Designing a minibinder for an Acidobacteriota IPT/TIG domain protein

The target is an IPT/TIG domain-containing protein from an Acidobacteriota bacterium.

Target sequence: MPWLILKPTEGPVGTDVLARGTGFRPNVSLRLQFEDQRLKSITTDNRGSFVLRFEVPVMPYGERDVIAISQTAHMEARATFKIQPRITQVEPVEASPGDTITIRGNGFGSEEPIEVRVNGQTIDGDLDARTHPDGTFVITLKATENLFPPTPVVVTVIGKTTGASAQSERKIEVKPSS

Starting binder sequence: SISRANLEDLFDVIETGEFDEVPADSEEDAKEALAGLKELEKERGVKASLEIDPDKKNIILWDPDKIIKLAN

Co-folded model of the target and the binder:
């Protein structure tokens, strides 16, 4: 029975993962794939083992299969990696009232509606933001004094279908008009 | 069933201290593997805090920081 072992077993898109396989046939060619996306090819050593690192590709929120497979040896091993959501960009982090703030993220559900909160307050109005099939999003907000208090605050994005949730890693400050 | 040689290879990976869990193909395979790995603990004089995840019952867990090699 071949084994595929990962460290870590969860994280956002771009996480560096150590993968070790063992229990394969010696000196066979394997394909490592993340769901249906091919990542790498590798040949097992004389003990039927391998070690490699990969970066987590852009994938939607949730549990995803990592698969080491050899068609020639008729062997495969599976492991699960849990994609976590992340806000990847907030630009700008220092704004004036009325400026446009762009927020990007990944690791959310596929084609799902999102809710945006500023300092715990849900954005009122028809934001109508939805993630792409790959679980990424791009949204814009106006830096209004109604939404942004005069102190630095975080933005939270929530996938309404999955419950995937992430906070901005930087606080946003909207400077009052002088 | 899971062969002795296969379990020895898995135990070698556990002893590296690089990992903290491994999925089996099924709950039944995890239980069989765990039993065999505990036999290997006794034979090799190694204590690893091996257990099955109560939620994902096909996953074998351990704490790599608590792996203890007993003196020969």
């Amino acid at each position: 029975m071949p084994w595929l072992i990962l460290k870590p077993t969860e994280g956002p898109v771009g996480t560096d993962v150590l993968a070790r396989g063992t229990g394969f046939r010696p000196n066979v060619s394997l394909r490592l794939q993340f769901e249906d996306q091919r990542l790498k090819s590798i040949t097992t050593d004389n003990r039927g083992s391998f070690v490699l690192r990969f970066e987590v590709p852009v994938m939607p929120y949730g549990e995803r299969d990592v698969i080491a497979i050899s068609q020639t040896a008729h062997m495969e091993a599976r492991a699960t990696f849990k994609i976590q959501p992340r806000i990847t960009q907030v630009e700008p982090v220092e704004a004036s009232p009325g400026d446009t703030i762009t927020i990007r993220g990944n690791g959310f559900g596929s084609e799902e509606p999102i809710e945006v909160r500023v300092n715990g307050q849900t954005i009122d109005g028809d934001l109508d933001a939805r993630t792409h099939p790959d679980g990424t999003f791009v949204i814009t907000l106006k830096a209004t004094e109604n939404l942004f208090p005069p102190t630095p605050v975080v933005v939270t994005v929530i996938g309404k279908t999955t419950g995937a949730s992430a906070q901005s890693e930087r606080k946003i400050e909207v400077k009052p008009s002088s | 069933s899971i062969s002795r040689a296969n379990l020895e290879d898995l135990f070698d990976v556990i002893e590296t201290g690089e990992f903290d869990e491994v999925p089996a193909d099924s709950e039944e395979d995890a239980k069989e593997a765990l039993a065999g790995l505990k036999e290997l603990e006794k034979e090799r004089g190694v204590k690893a805090s091996l257990e099955i995840d109560p939620d994902k019952k096909n996953i074998i867990l351990w704490d790599p920081d608590k792996i203890i090699k007993l003196a020969n």

Every structure and every gain or loss in binding described here is a computational prediction, unconfirmed by experiment.

Round 1. Asp25→Phe in a binder loop and Ala33→Val in its second helix together underperform the starting design in silico by a wide margin. Originally, Asp25 rests against the target's Met1 and Ala33 against its Trp3. The variant cannot be placed reliably on the target. Both replacements are bulkier, so crowding is plausible, though either could be responsible.

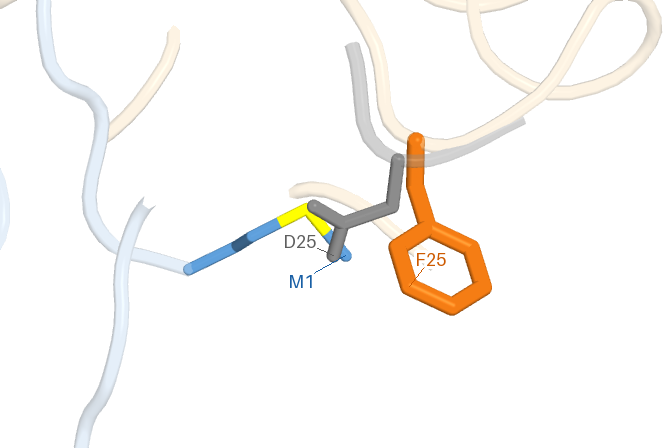
Asp25→Phe near target Met1, with the old side chain in gray, the new one in orange and target residues in blue. Dashes in these pictures mark polar contacts in a single prediction; the text counts only contacts that most of the models share.

Round 2. Asn6→Met, in the binder's first helix, underperforms badly in silico. Asn6 lies against target Met1 and Trp3, hydrogen bonding to the backbone of the former and also to the latter. Methionine lacks the amide for such bonds, which may be why no dependable binding mode emerges.

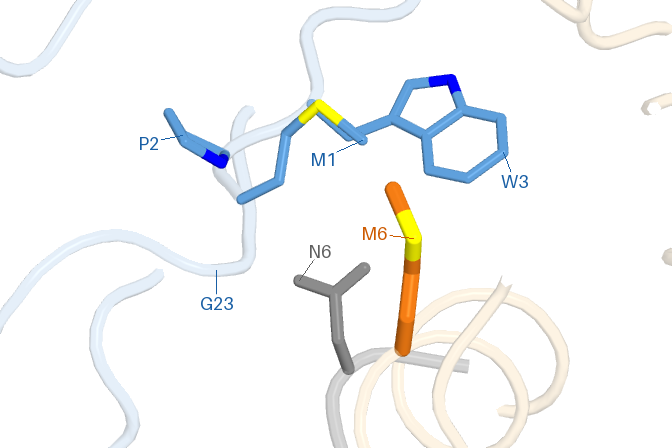
Asn6→Met beside target Met1, Pro2, Trp3 and Gly23.

Round 3. With Ile2→Phe and Asp25→Gly, both in loops, the binder greatly underperforms in silico. Ile2 had touched target Met1 and Trp3, and Asp25 had touched Met1; now the complex is uncertain. An aromatic ring may fit poorly, or glycine may loosen its loop.

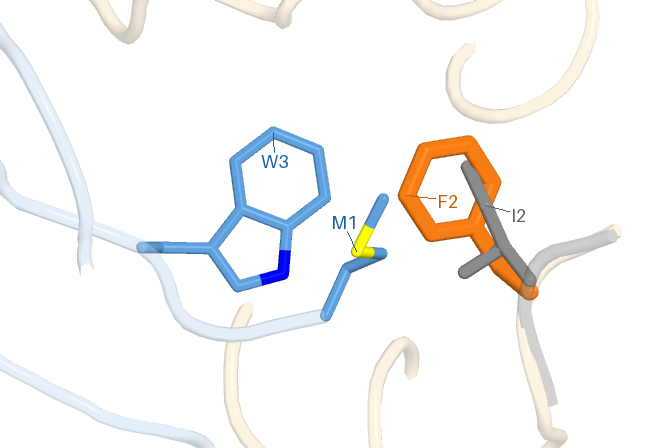
Ile2→Phe with target Met1 and Trp3.

Round 4. Pro23→Glu, in the binder's first strand, outperforms the starting design in silico and becomes the running best. Proline simply sat against target Ala79. Glutamate forms a salt bridge with target Arg78 and hydrogen bonds with Thr80, including its backbone. Elsewhere, binder Asp9 comes to rest on target Thr22. The likely benefit is a carboxylate reaching polar partners that proline could not use.

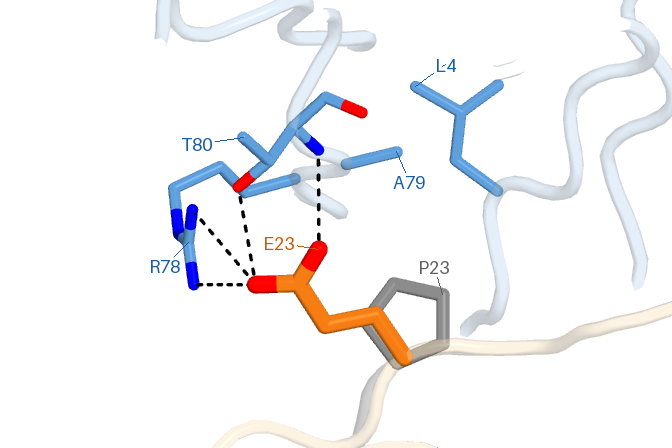
Pro23→Glu with target Arg78, Ala79 and Thr80.

Round 5. The loop mutations Ile2→Met and Glu18→Lys heavily underperform the running best in silico. Binder position 2 keeps target Trp3 but lets go of Met1. Position 18 still touches target Leu18, but its salt bridge to Arg20 is gone, and binder Asn6 loses its hydrogen bond to Trp3. A positive charge near Arg20 may be unwelcome, although the changes around Trp3 could matter as much.

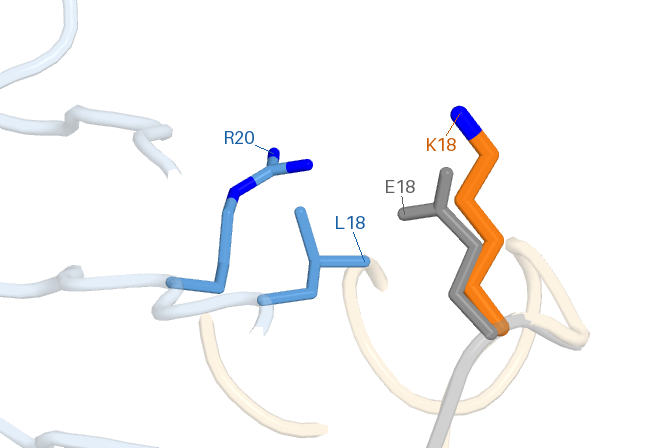
Glu18→Lys near target Leu18 and Arg20.

Round 6. Asp9→Arg in the first helix, paired with Asp29→Val in the second, outperforms the running best in silico, and both are carried forward. Binder position 9 stays against target Thr22, but trades a salt bridge with Arg47 for a nearby like charge, which hardly explains a gain. Position 29 remains on target Met1. Valine may suit that nonpolar neighbor better than aspartate does, but neither mutation is tested alone.

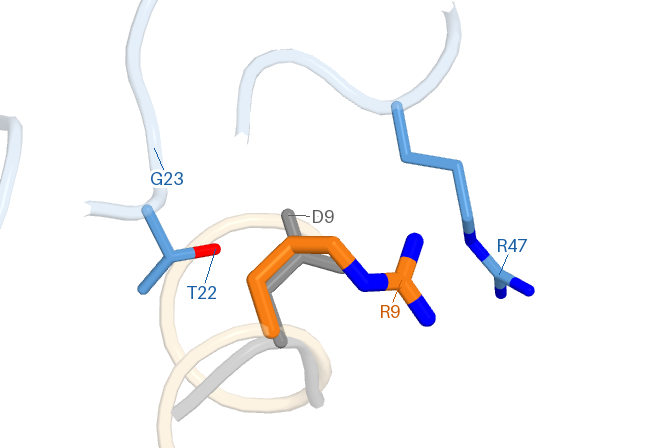
Asp9→Arg among target Thr22, Gly23 and Arg47.

Round 7. Phe19→Tyr and Asp20→Pro, neighbors in a binder loop, underperform severely in silico. Phe19 had covered target Ile5, Leu6, Lys7, Leu18 and Arg20, while Asp20 only grazed Lys7. The variant finds no convincing placement. The added hydroxyl may be hard to accommodate, or proline may force a different loop shape.

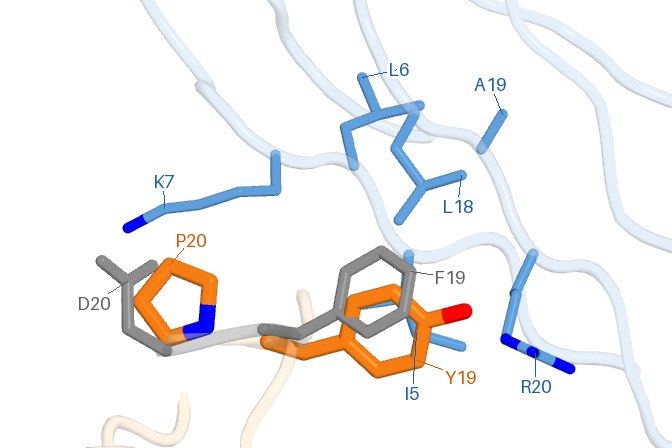
Phe19→Tyr and Asp20→Pro, overlaid on the earlier pose, with target Ile5, Lys7, Leu18 and Arg20.

Round 8. Combining the loop mutations Glu18→Gln and Lys56→Ile gives a design that underperforms by far in silico. Binder Glu18 had touched target Leu18 and paired with Arg20, and binder Lys56 had paired with target Glu63. Both charges are removed, and the binding mode becomes unclear. Lost electrostatic attraction is a possible cause, but we cannot assign it to either position.

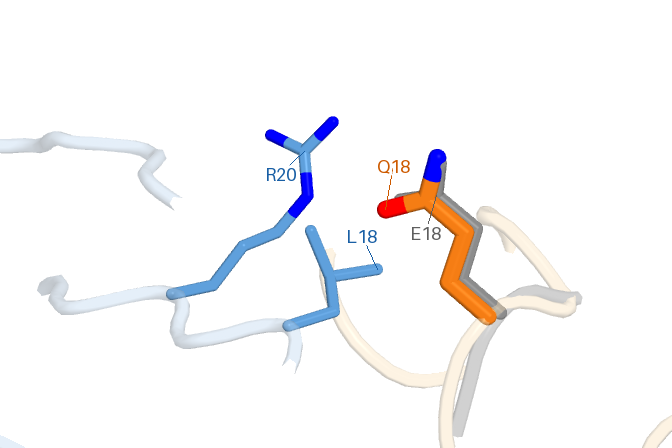
Glu18→Gln, superimposed on the earlier pose, near target Leu18 and Arg20.

Round 9. On its own, Phe19→Trp substantially underperforms the running best in silico. Phenylalanine in this binder loop spans the target surface around Ile5 and Leu18, whereas tryptophan yields no trustworthy complex. The larger ring system probably exceeds the available room, which would also fit the tyrosine result.

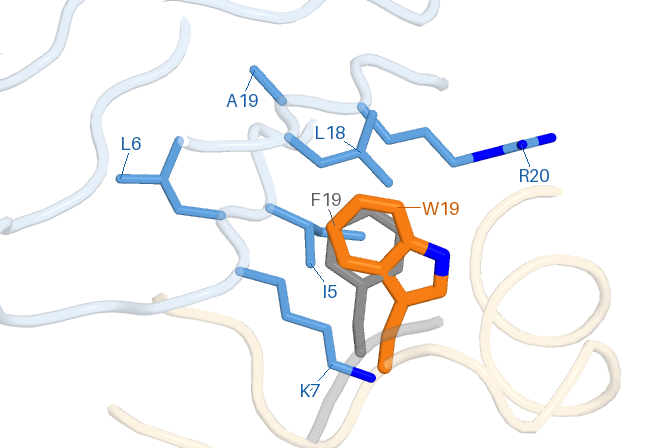
Phe19→Trp with target Ile5, Leu6, Lys7, Leu18 and Arg20.

Round 10. Arg9→Leu in the first helix and Ala33→Ile in the second underperform in silico. Leucine removes the like charge near target Arg47, but only skims Trp3, Thr22 and Gly23. Isoleucine stays on Trp3. Binder Asn6 gains contact with Met1 and a backbone hydrogen bond to Trp3, yet binder Val13, Ala24 and Val29 come away from Thr22, Trp3 and Met1, respectively. Extra bulk at position 33 may be shifting the fit, though the leucine could contribute.

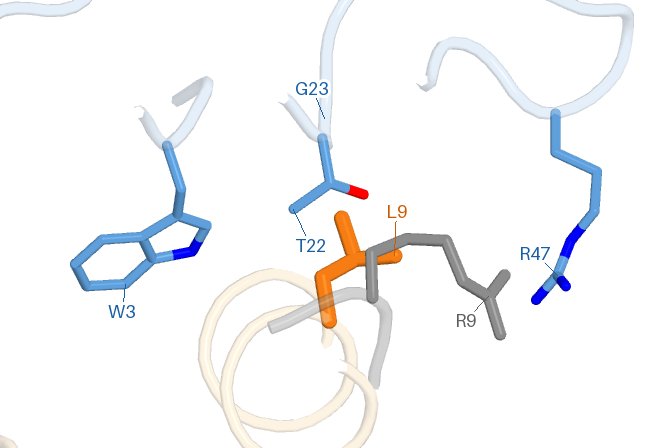
Arg9→Leu among target Trp3, Thr22, Gly23 and Arg47.

Round 11. Glu23→Asp, in the first strand, underperforms sharply in silico. In the running best, glutamate hydrogen bonds to target Thr80 and its backbone. Aspartate gives those bonds up and pairs with Arg78, as binder Asp25 now does too. Binder Ile2 gains contact with target Trp3, but Ala24 loses it, and Asn6 exchanges its packing and hydrogen bond there for a backbone hydrogen bond. Charge alone seems insufficient: position 23 apparently needs glutamate's reach.

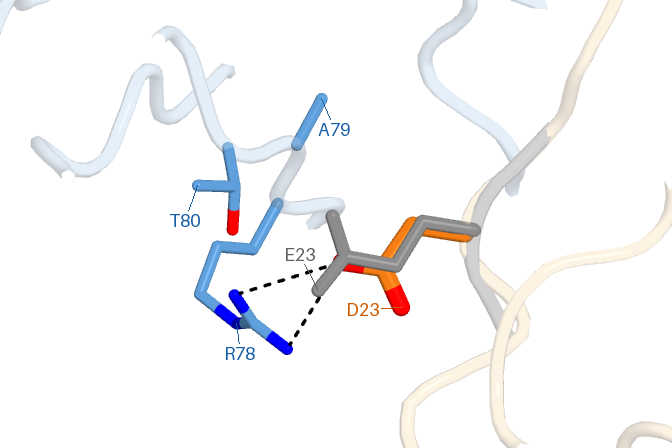
Glu23→Asp beside target Arg78, Ala79 and Thr80.

Round 12. The strand mutations Glu21→Ile and Glu23→Tyr strongly underperform in silico. Binder Glu21 had leaned on target Thr9, and Glu23 had bonded to Thr80. The variant's position on the target is unresolved. Losing the carboxylate that reaches Thr80 is a reasonable suspect, though isoleucine may share the blame.

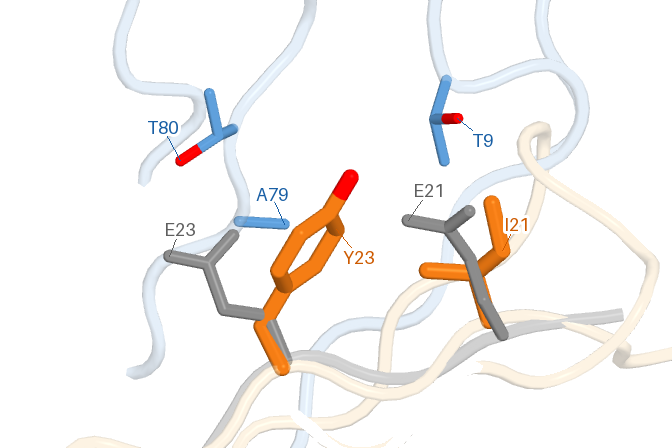
Glu21→Ile and Glu23→Tyr, laid over the earlier pose, with target Thr9, Ala79 and Thr80.

Round 13. Glu18→Asp performs about level with the running best in silico, and glutamate is retained. The shorter loop residue still touches target Leu18 but no longer bridges to Arg20. That salt bridge therefore seems dispensable, and its loss alone is unlikely to explain rounds 5 and 8. A negative charge in the vicinity may still help.

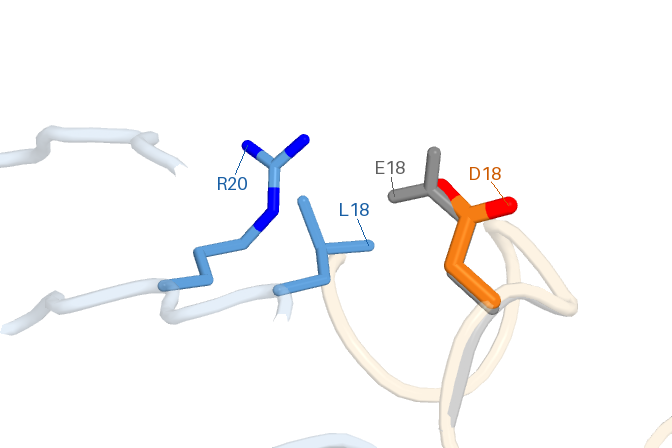
Glu18→Asp near target Leu18 and Arg20.

Round 14. With Leu10→Tyr in the first helix and Glu18→Tyr in the loop, the design underperforms by a large margin in silico. Binder Leu10 had nestled against target Trp3 and Ile5, and Glu18 against Leu18 and Arg20. No reliable arrangement is found with the tyrosines. A bulky, polar-tipped ring may disrupt leucine's hydrophobic fit, but the change at position 18 is also a candidate.

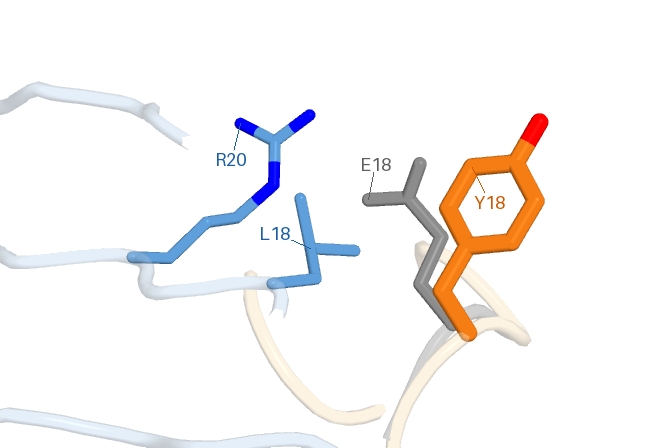
Glu18→Tyr, placed on the earlier pose, beside target Leu18 and Arg20.

Round 15. Ala24→Ile, in the loop after the first strand, greatly underperforms in silico. Isoleucine touches target Trp3 just as alanine did, and binder Ile2 gains contact with that ring. However, binder Val22 loses Trp3, Asn6 loses its hydrogen bond to it, and Val29 leaves target Met1. The larger side chain appears to keep its own contact at its neighbors' expense.

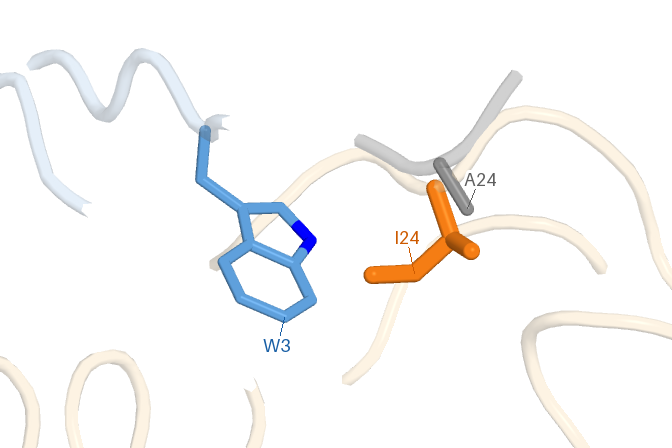
Ala24→Ile against target Trp3.

Round 16. Glu18→Pro in the loop, together with Ala33→Asn in the second helix, underperforms drastically in silico. Binder Glu18 had engaged target Leu18 and Arg20, and Ala33 had met Trp3; the variant has no credible docked arrangement. Proline may distort the loop, or the larger, polar asparagine may sit poorly against tryptophan.

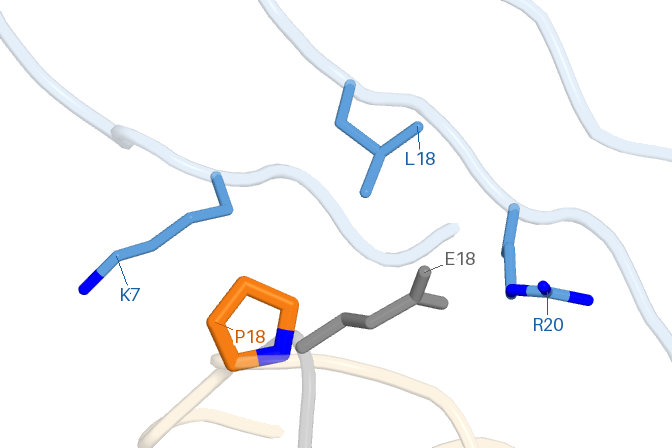
Glu18→Pro, overlaid on the earlier pose, near target Lys7, Leu18 and Arg20.

Round 17. Phe19→Val in the loop and Glu21→Arg in the first strand outperform the running best in silico, and both are kept. Valine retains target Ile5 while giving up Leu6, Lys7, Leu18 and Arg20. Arginine rests on Thr9, as glutamate did. Binder Ile2 and Asn6 gain contact with target Met1, and Thr16 with Arg20, while Asn6 stops packing against Trp3 and Val13 leaves Ile5. A smaller residue at position 19 may let the binder settle differently, but the contacts do not clearly explain the gain or tell us which mutation supplies it.

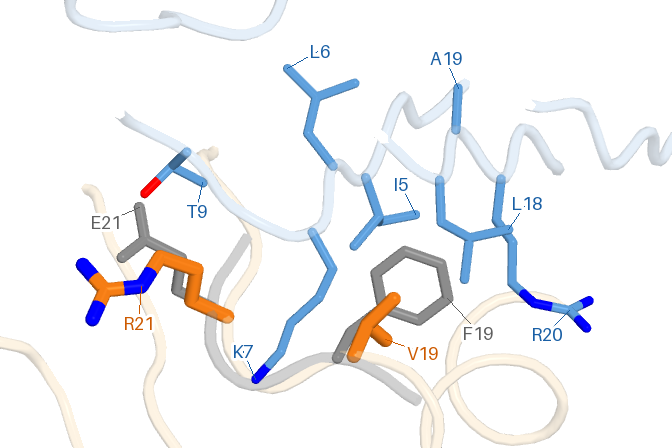
Phe19→Val and Glu21→Arg with target Ile5, Lys7, Thr9, Leu18 and Arg20.

This design is the overall best, carrying Asp9→Arg, Phe19→Val, Glu21→Arg, Pro23→Glu and Asp29→Val. It far outperforms the starting design in silico, and its interface is predicted with confidence.

Final binder sequence: SISRANLERLFDVIETGEVDRVEADSEEVAKEALAGLKELEKERGVKASLEIDPDKKNIILWDPDKIIKLAN

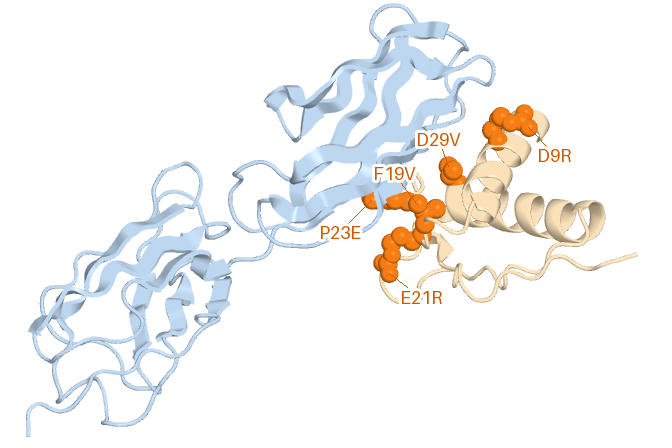
The final complex, with the target in pale blue, the binder in pale orange and side chains that differ from the start as orange spheres.

So what does this target want? The predictions favor a close, mostly nonpolar fit around its Met1, Trp3 and Ile5. Binder Ile2 and Val29 cover Met1, while Leu10, Val22, Ala24 and Ala33 surround Trp3. Alanine is favored at position 24, and probably at 33, where larger residues are tried only alongside other mutations. At position 19, valine on Ile5 is accommodated in the company of Arg21, while rings larger than phenylalanine appear best avoided.

The predictions also favor precisely placed polar groups: binder Asn6 for hydrogen bonds to target Met1 and Trp3, and Glu23, long enough to reach Thr80. Methionine at the first position and aspartate at the second are both strongly disfavored.

Salt bridges are a less dependable guide. Binder Asp12, Glu18, Asp20 and Lys56 pair with target Arg47, Arg20, Lys7 and Glu63, respectively, yet position 18 takes either acidic residue, and Arg9 is tolerated beside a like charge. The predictions favor preserving the specific hydrogen bonds and avoiding extra bulk around the target's Trp3 and Ile5.